Shaping a Minibinder Against the Response Regulatory Domain of Rim15

A leucine on a target helix lay at the heart of this site, offering a hydrocarbon surface between an aspartate on one side and a polar rim of glutamine, threonine and asparagine on the other. The target was the response regulatory domain of the serine/threonine-protein kinase Rim15 from Saccharomyces cerevisiae.

Target sequence: DVLVCEPIPIHRYRVTKDLENLGCTVVSVGAGDELVSRATSGVSFDLIMTALKLPKLGAIDIVQLLKQTNGANSTTPIVAITNYFQEAATSRVFDDVLEKPVKLDELKKLVAKYA

The starting binder, 79 residues long: MSEEEKEKEELKRSLVRSVVLAMLNAGNLSKKQKKIVRRAGEAILEGESDKKVKEIVKDLPENLQKAFKILKRIVDKID

Predicted complex (target, then binder):
């Protein structure tokens, strides 16, 4: 199971379809509160992927929060997908960072590594 | 309240509820610690100061103290 948080609907759709074609079961959401809700629901994901800039809530803070709660996803690998590679990388909260646009080859490697 | 203000309050409540429930369901928390977790969530939604929230959670495991500090920061940014 993969959780995807991507506010841009076309990007969310493409990542979701690519992951499904790679054999993943995907839950996708468009906002940070939905990311938190799904990640704290008691369902353990194999991988969480999130855009950095989310409406009203910053992904960096959310990731820091999730890692501190002892919940089902406190140790789940969390990967940023972003146009802001350096900001995501220097935050040191993500297990990996991919630049947009996400290429299928990069996504395949990510799934093989974590999922 | 305006529609925007109503949406912000619903977001705050949803966020805090989700995180508090995750802590309560995940953990080896004592009955006393569970009361603290619930009280901390209420304090954040009531708009209590950082200092007050820090005092409320001082007896929780350190990772949960950090979690409430981060949660309060997130909630405060919503306004």
């Amino acid at each position: 199971d993969v959780l995807v948080c991507e506010p841009i609907p076309i990007h969310r759709y493409r990542v979701t379809k690519d992951l499904e074609n790679l054999g993943c079961t995907v839950v996708s959401v468009g906002a940070g509160d939905e990311l938190v809700s799904r990640a704290t629901s008691g369902v353990s994901f194999d991988l969480i992927m999130t855009a950095l800039k989310l409406p009203k809530l910053g992904a960096i803070d959310i990731v820091q929060l999730l890692k501190q709660t002892n919940g089902a996803n406190s140790t789940t690998p969390i990967v940023a997908i972003t146009n802001y590679f350096q900001e995501a990388a220097t935050s040191r909260v993500f297990d990996d960072v991919l630049e947009k646009p996400v290429k299928l080859d990069e996504l395949k490697k990510l799934v093989a590594k974590y999922a | 309240m305006s529609e925007e203000e109503k949406e912000k309050e619903e977001l705050k409540r949803s966020l805090v509820r989700s995180v508090v429930l995750a802590m309560l369901n995940a953990g080896n928390l004592s009955k006393k610690q569970k009361k603290i977790v619930r009280r901390a969530g209420e304090a954040i939604l009531e708009g209590e100061s950082d200092k007050k929230v820090k005092e409320i959670v001082k007896d929780l495991p350190e990772n949960l103290q950090k979690a409430f500090k981060i949660l309060k920061r997130i909630v405060d940014k919503i306004d």

Every structure here was modeled, and every verdict on binding was a prediction drawn from a modeled interface, not a measurement. The binder met the target with its first and fourth helices, which converged on that leucine, target Leu65. Each step made substitutions in the best design so far and was judged against it.

The first step put leucine in place of binder Ser18, which only grazed target Val36, Ser37 and Thr40. The substitution was predicted to be neutral and was not kept. The leucine rested against target Ser37, a small polar partner that probably offered little hydrophobic burial.

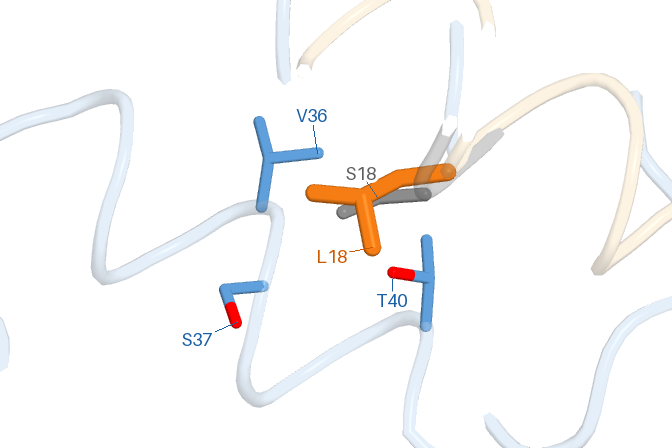
Leucine in place of binder Ser18 near target Val36, Ser37 and Thr40, with the old side chain gray, the new one orange and target residues blue. Dashes in these pictures mark polar contacts in a single prediction; the description keeps to bonds found in a majority of the models.

Next came asparagine in place of binder Leu21, a first-helix residue with no lasting target contact. The design ranked about level and was set aside. Asparagine did not reach the target either, which likely explained the indifference.

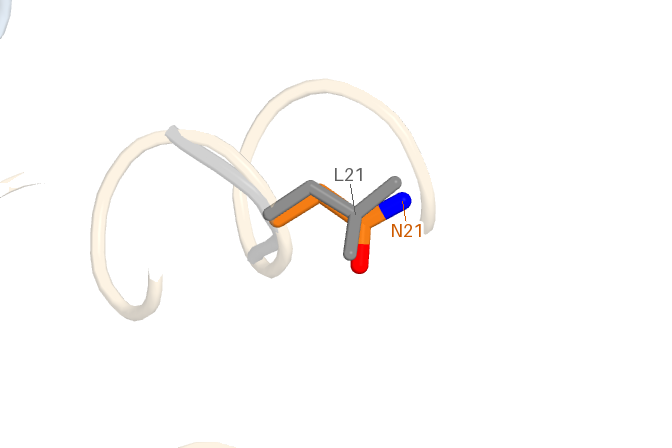
Asparagine in place of binder Leu21, with no target residue close enough to draw.

The third step paired valine in place of binder Leu15, which lay against target Val36, with glutamine in place of Arg73, which formed a salt bridge with target Asp61 and a hydrogen bond with Gln64. The pair was predicted to be neutral and was dropped. Valine touched target Leu57 instead, while glutamine made no stable contact. The arginine's polar links thus seemed dispensable, perhaps because binder Lys77 also paired with target Asp61.

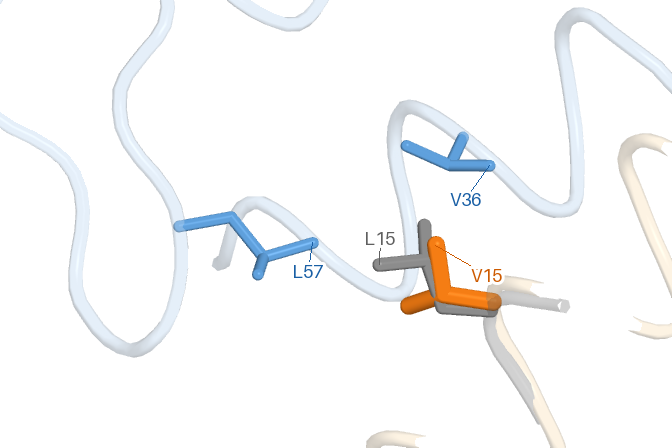
Valine in place of binder Leu15, with target Val36 and Leu57.

Isoleucine in place of binder Leu15, beside target Val36, was then combined with lysine in place of Ile70, which covered target Gln64 and Leu65. This design was expected to be a much weaker binder. The new isoleucine touched target Val36 and Leu57. The lysine gained a salt bridge to target Asp61 and a hydrogen bond to Gln64, but binder Arg73 lost its own bond to Gln64. Holding a charge beside target Leu65 may have cost more than the new links repaid, although neither substitution was tested alone.

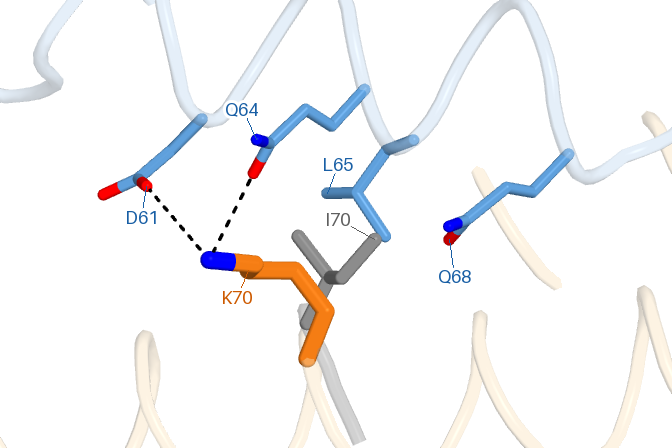
Lysine in place of binder Ile70, with target Asp61, Gln64, Leu65 and Gln68.

The fifth step introduced alanine in place of binder Met23 and valine in place of Leu64, both neighbors of target Thr69, the methionine only marginally. It added leucine in place of Lys66, against target Gln68, and serine in place of Leu71, against target Leu65. The result ranked lower. Leucine kept the Gln68 contact, but alanine touched nothing reliably, valine only brushed the rim, and serine scarcely reached target Leu65. Thinner hydrophobic cover was a plausible cause.

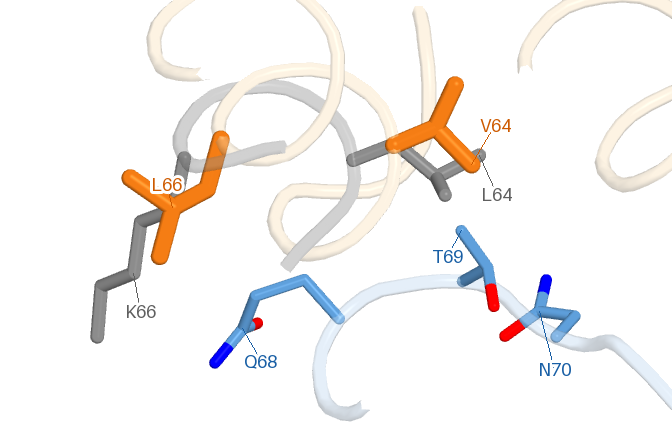
Valine in place of binder Leu64 and leucine in place of Lys66, with target Gln68, Thr69 and Asn70.

The sixth step placed leucine in place of binder Ala22, which met target Thr40, and phenylalanine in place of Ala26, which met target Asn70. With them came glutamate in place of Gln33, away from the interface, and serine in place of Leu64, against target Thr69. The set was predicted to be neutral and was not retained. Leucine spanned target Thr40, Thr69 and Gly71, and phenylalanine reached Gly42. Glutamate and serine had no firm contacts, and binder Asn63 lost its hydrogen bond to target Asn70. Gains and losses may have canceled.

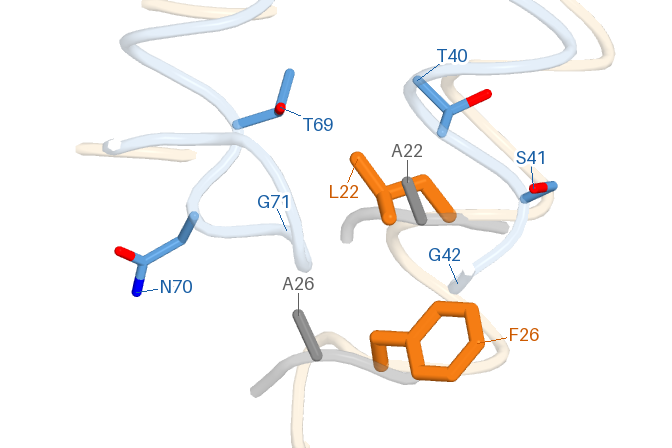
Leucine in place of binder Ala22 and phenylalanine in place of Ala26, with target Thr40, Gly42, Thr69, Asn70 and Gly71.

The seventh step tried threonine in place of binder Ser18, asparagine in place of Ala26, leucine in place of Lys66 and glutamate in place of Ile74. The originals lay, respectively, loosely near target Ser37 and against Asn70, Gln68 and Asp61. The combination was predicted to be strongly deleterious. No reliable binding arrangement emerged, so contacts could not explain the result. Repulsion between the glutamate and target Asp61 was one possibility.

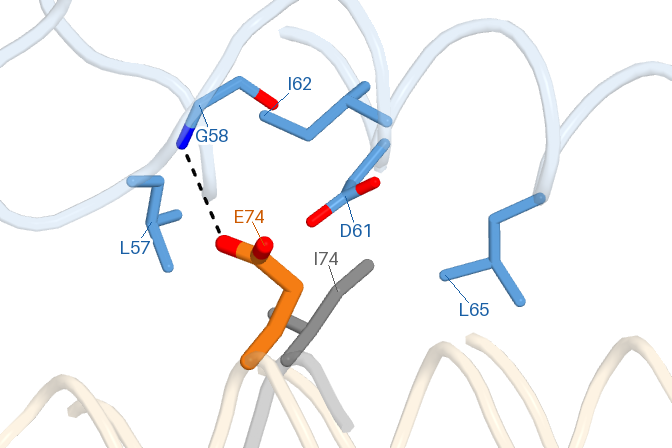
Glutamate in place of binder Ile74, with target Leu57, Asp61, Ile62 and Leu65.

The following design carried proline in place of binder Leu11, which touched target Asp33, and arginine in place of Ile74, next to target Asp61. It also had isoleucine in place of both Val19 and Leu71, each against target Leu65. It ranked far lower. The complex could not be modeled with confidence, leaving the cause open. Proline tends to disrupt helices, and arginine may have brought charge too near hydrophobic surface.

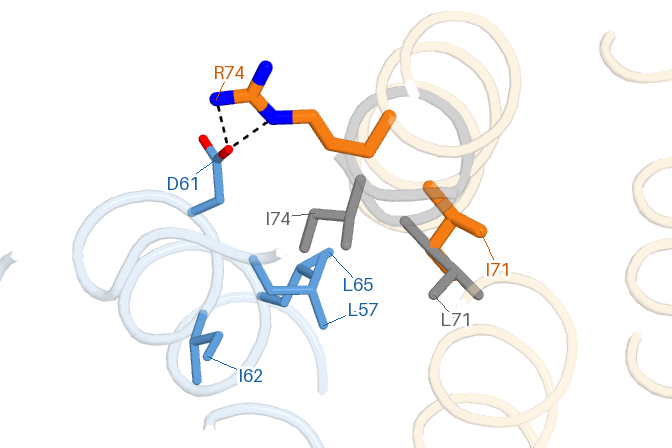
Arginine in place of binder Ile74 and isoleucine in place of Leu71, with target Leu57, Asp61, Ile62 and Leu65.

The ninth step tested only serine in place of binder Lys66, which leaned on target Gln68. The ranking hardly moved, and lysine stayed. Serine maintained the contact, suggesting that neither length nor charge mattered much there.

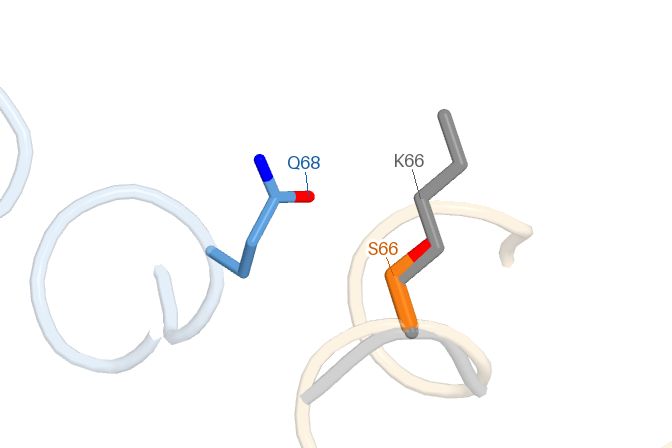
Serine in place of binder Lys66, with target Gln68.

Valine in place of binder Leu11, at target Asp33, then accompanied isoleucine in place of Ala22, at target Thr40. A much weaker binder was expected from the pair. Valine nearly lost Asp33, and although isoleucine still met Thr40, binder Ala26, Asn63 and Leu64 lost links to target Asn70 and Thr69. Leucine at position 22 had appeared in a neutral design, so bulk alone was an unlikely explanation. Branching close to the helix backbone, shared by both newcomers, may have fitted poorly.

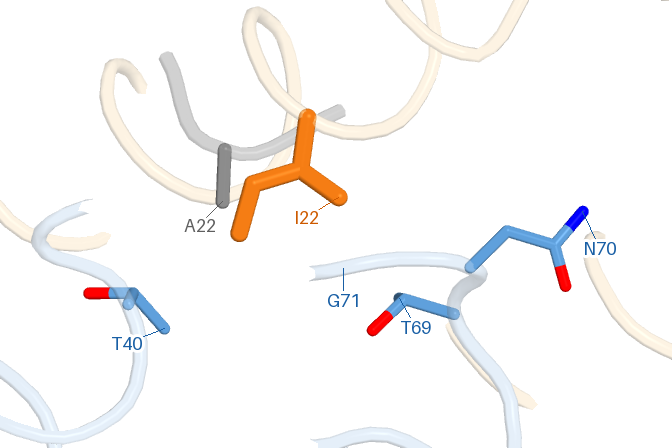
Isoleucine in place of binder Ala22, with target Thr40, Thr69, Asn70 and Gly71.

At the end of the fourth helix, the eleventh step put arginine in place of binder Lys77, salt-bridged to target Asp61, and histidine in place of Ile78, against target Leu57. These substitutions were predicted to be deleterious. Arginine preserved the bridge, whereas histidine only skimmed target Lys56 and Leu57. Loss of aliphatic contact with Leu57 was the likelier cause.

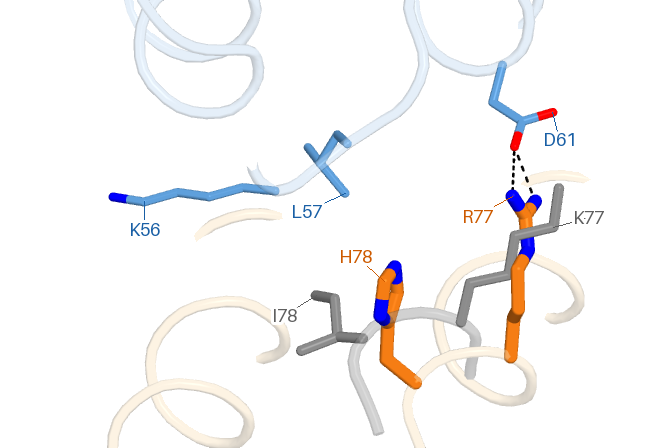
Histidine in place of binder Ile78 and arginine in place of Lys77, with target Lys56, Leu57 and Asp61.

The twelfth step brought isoleucine in place of binder Met23 and phenylalanine in place of Leu64, both near target Thr69. It added aspartate in place of Asn63, which hydrogen-bonded to target Asn70 and the Gln68 backbone, and alanine in place of Lys77, the partner of target Asp61. The design ranked much lower. Isoleucine grazed Thr69 and phenylalanine contacted Thr69 and Asn70, but both hydrogen bonds and the salt bridge vanished. Those losses probably mattered, since aspartate lacks asparagine's donor group and alanine has no charge.

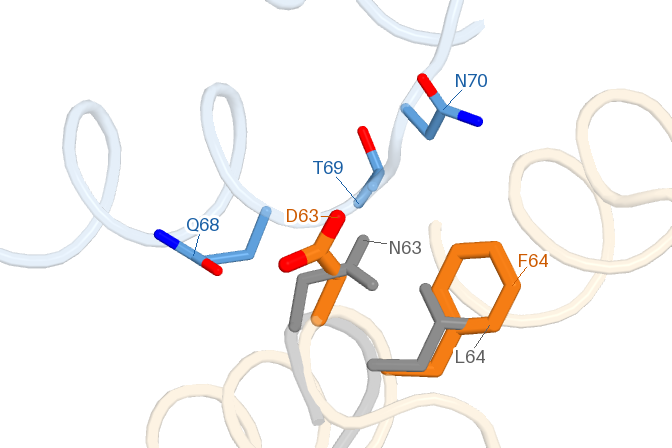
Phenylalanine in place of binder Leu64 and aspartate in place of Asn63, with target Gln68, Thr69 and Asn70.

Glutamate in place of binder Leu11, against target Asp33, was next joined by methionine in place of Val19, against target Leu65. The variant was expected to be a weaker binder. Glutamate formed a salt bridge with target Lys56 but sat close to the like-charged Asp33. Methionine spread across target Val36, Thr40, Leu65 and Thr69, while binder Leu64 lost Thr69. Repulsion or crowding could have outweighed the added contacts.

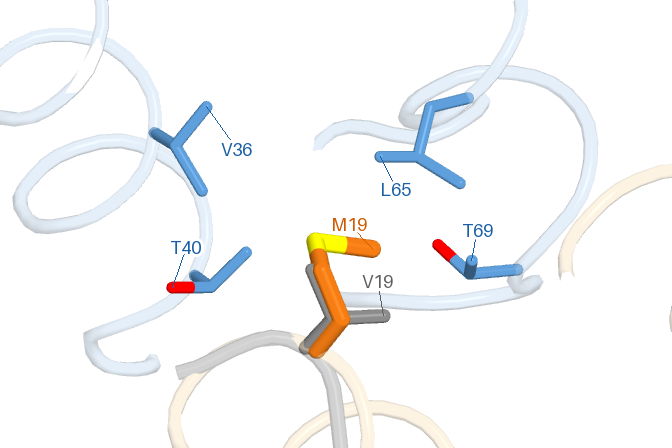
Methionine in place of binder Val19, with target Val36, Thr40, Leu65 and Thr69.

The fourteenth step tested methionine in place of binder Ile74, which lay against target Asp61. It ranked higher and became the best design so far. Methionine kept that contact and extended to target Leu57, Ile62 and Leu65, while binder Leu11 and Leu15 also gained Leu57. A flexible, uncharged side chain apparently filled this hydrophobic patch, consistent with the poor showing of designs carrying glutamate or arginine here.

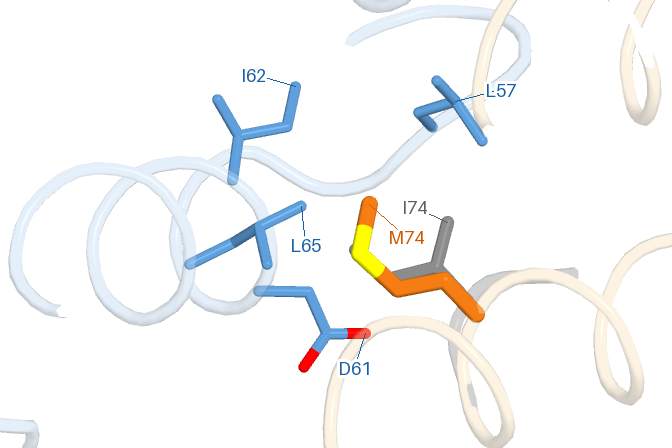
Methionine in place of binder Ile74, with target Leu57, Asp61, Ile62 and Leu65.

With Met74 retained, the next step put tryptophan in place of binder Leu11, which touched target Asp33 and Leu57, and glutamine in place of Met23, now resting on target Thr69. It also put methionine in place of Leu71, on target Leu65, and phenylalanine in place of Ile78, on target Leu57. The set was predicted to be highly deleterious. Tryptophan kept the old contacts, and glutamine gained hydrogen bonds to target Asn70. However, methionine hardly reached Leu65, phenylalanine shifted to target Lys56, and binder Leu15 lost Leu57. Hydrogen bonds at the rim seemingly could not offset a loosened center.

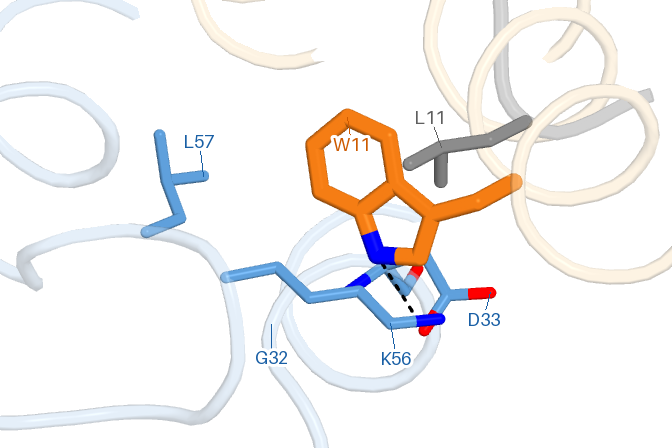
Tryptophan in place of binder Leu11, with target Gly32, Asp33, Lys56 and Leu57.

The sixteenth step combined glutamine in place of binder Ser18, loosely near target Val36, Ser37 and Thr40, with asparagine in place of Ala22, against target Thr40. The pair was predicted to be beneficial and was carried forward. Glutamine hydrogen-bonded to target Ser37, and asparagine to target Thr69 while still touching Thr40. Amides probably suited these hydroxyl groups better than the hydrocarbon side chains tried earlier, though their separate contributions were unknown.

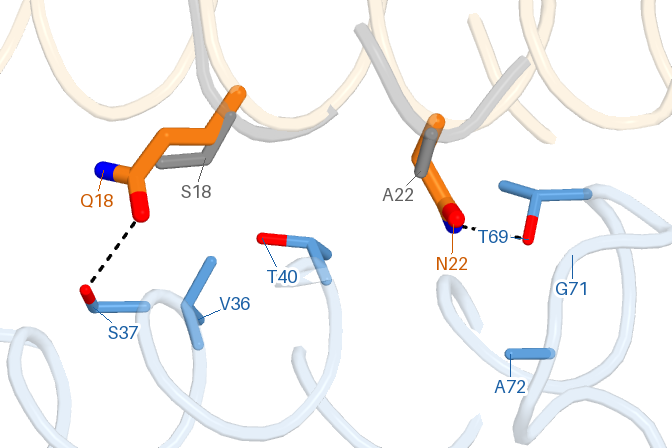
Asparagine in place of binder Ala22 and glutamine in place of Ser18, with target Val36, Ser37, Thr40 and Thr69.

The seventeenth step introduced isoleucine in place of binder Met23, against target Thr69. Serine in place of Met1, glutamate in place of Lys52 and lysine in place of Glu62 changed positions without lasting target contact. This design was expected to be a stronger binder and was kept. Isoleucine held the Thr69 contact and the others stayed clear of the target, so the contacts did not explain the gain. The same isoleucine had appeared in the much lower-ranked twelfth design, and could not be credited alone.

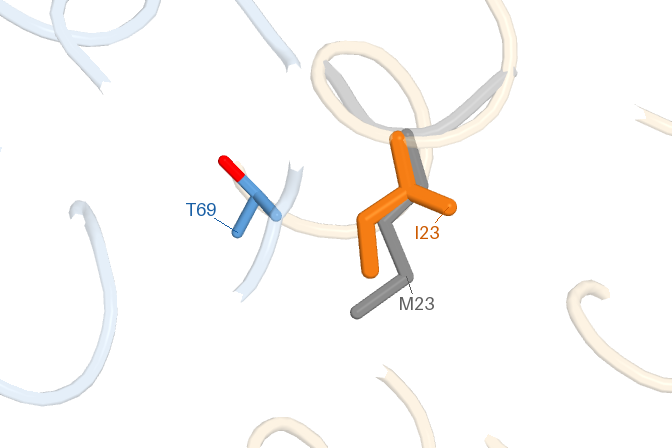
Isoleucine in place of binder Met23, with target Thr69.

That design was the best overall, carrying Ser1, Gln18, Asn22, Ile23, Glu52, Lys62 and Met74. It ranked far higher than the start and had a confidently predicted interface.

Final sequence: SSEEEKEKEELKRSLVRQVVLNILNAGNLSKKQKKIVRRAGEAILEGESDKEVKEIVKDLPKNLQKAFKILKRMVDKID

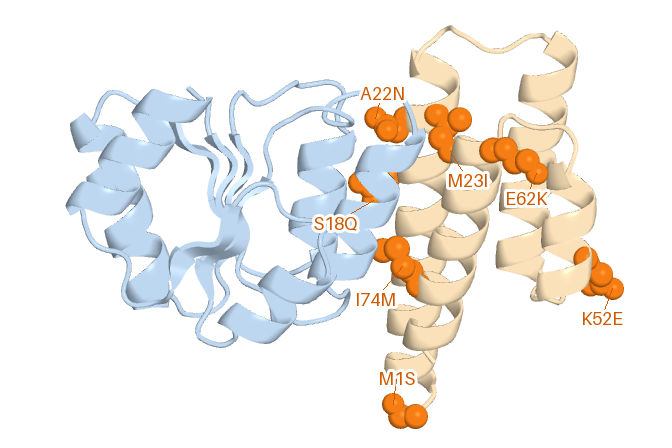
The final complex, with the target pale blue, the binder pale orange and side chains that differ from the start as orange spheres.

The predictions favored nonpolar cover over target Leu57, Ile62 and Leu65. Methionine at binder position 74 was the only substitution shown to help by itself, surrounded by the aliphatic Leu11, Leu15, Val19, Ile70, Leu71 and Ile78. Around this center, they favored amides: binder Gln18 and Asn22 facing target Ser37 and Thr69, and Asn63 facing the Gln68 backbone. A positive residue at binder position 77 complemented target Asp61, whereas positions 21, 66 and 73 appeared tolerant.

The features to avoid came mostly from combined substitutions and were therefore less certain. They included charge at binder positions 70 or 74, acid near target Asp33, aromatic rings at position 78, and replacement of Leu11 or Leu71. In these models, extra contacts were of little use when they came at the expense of the hydrophobic center.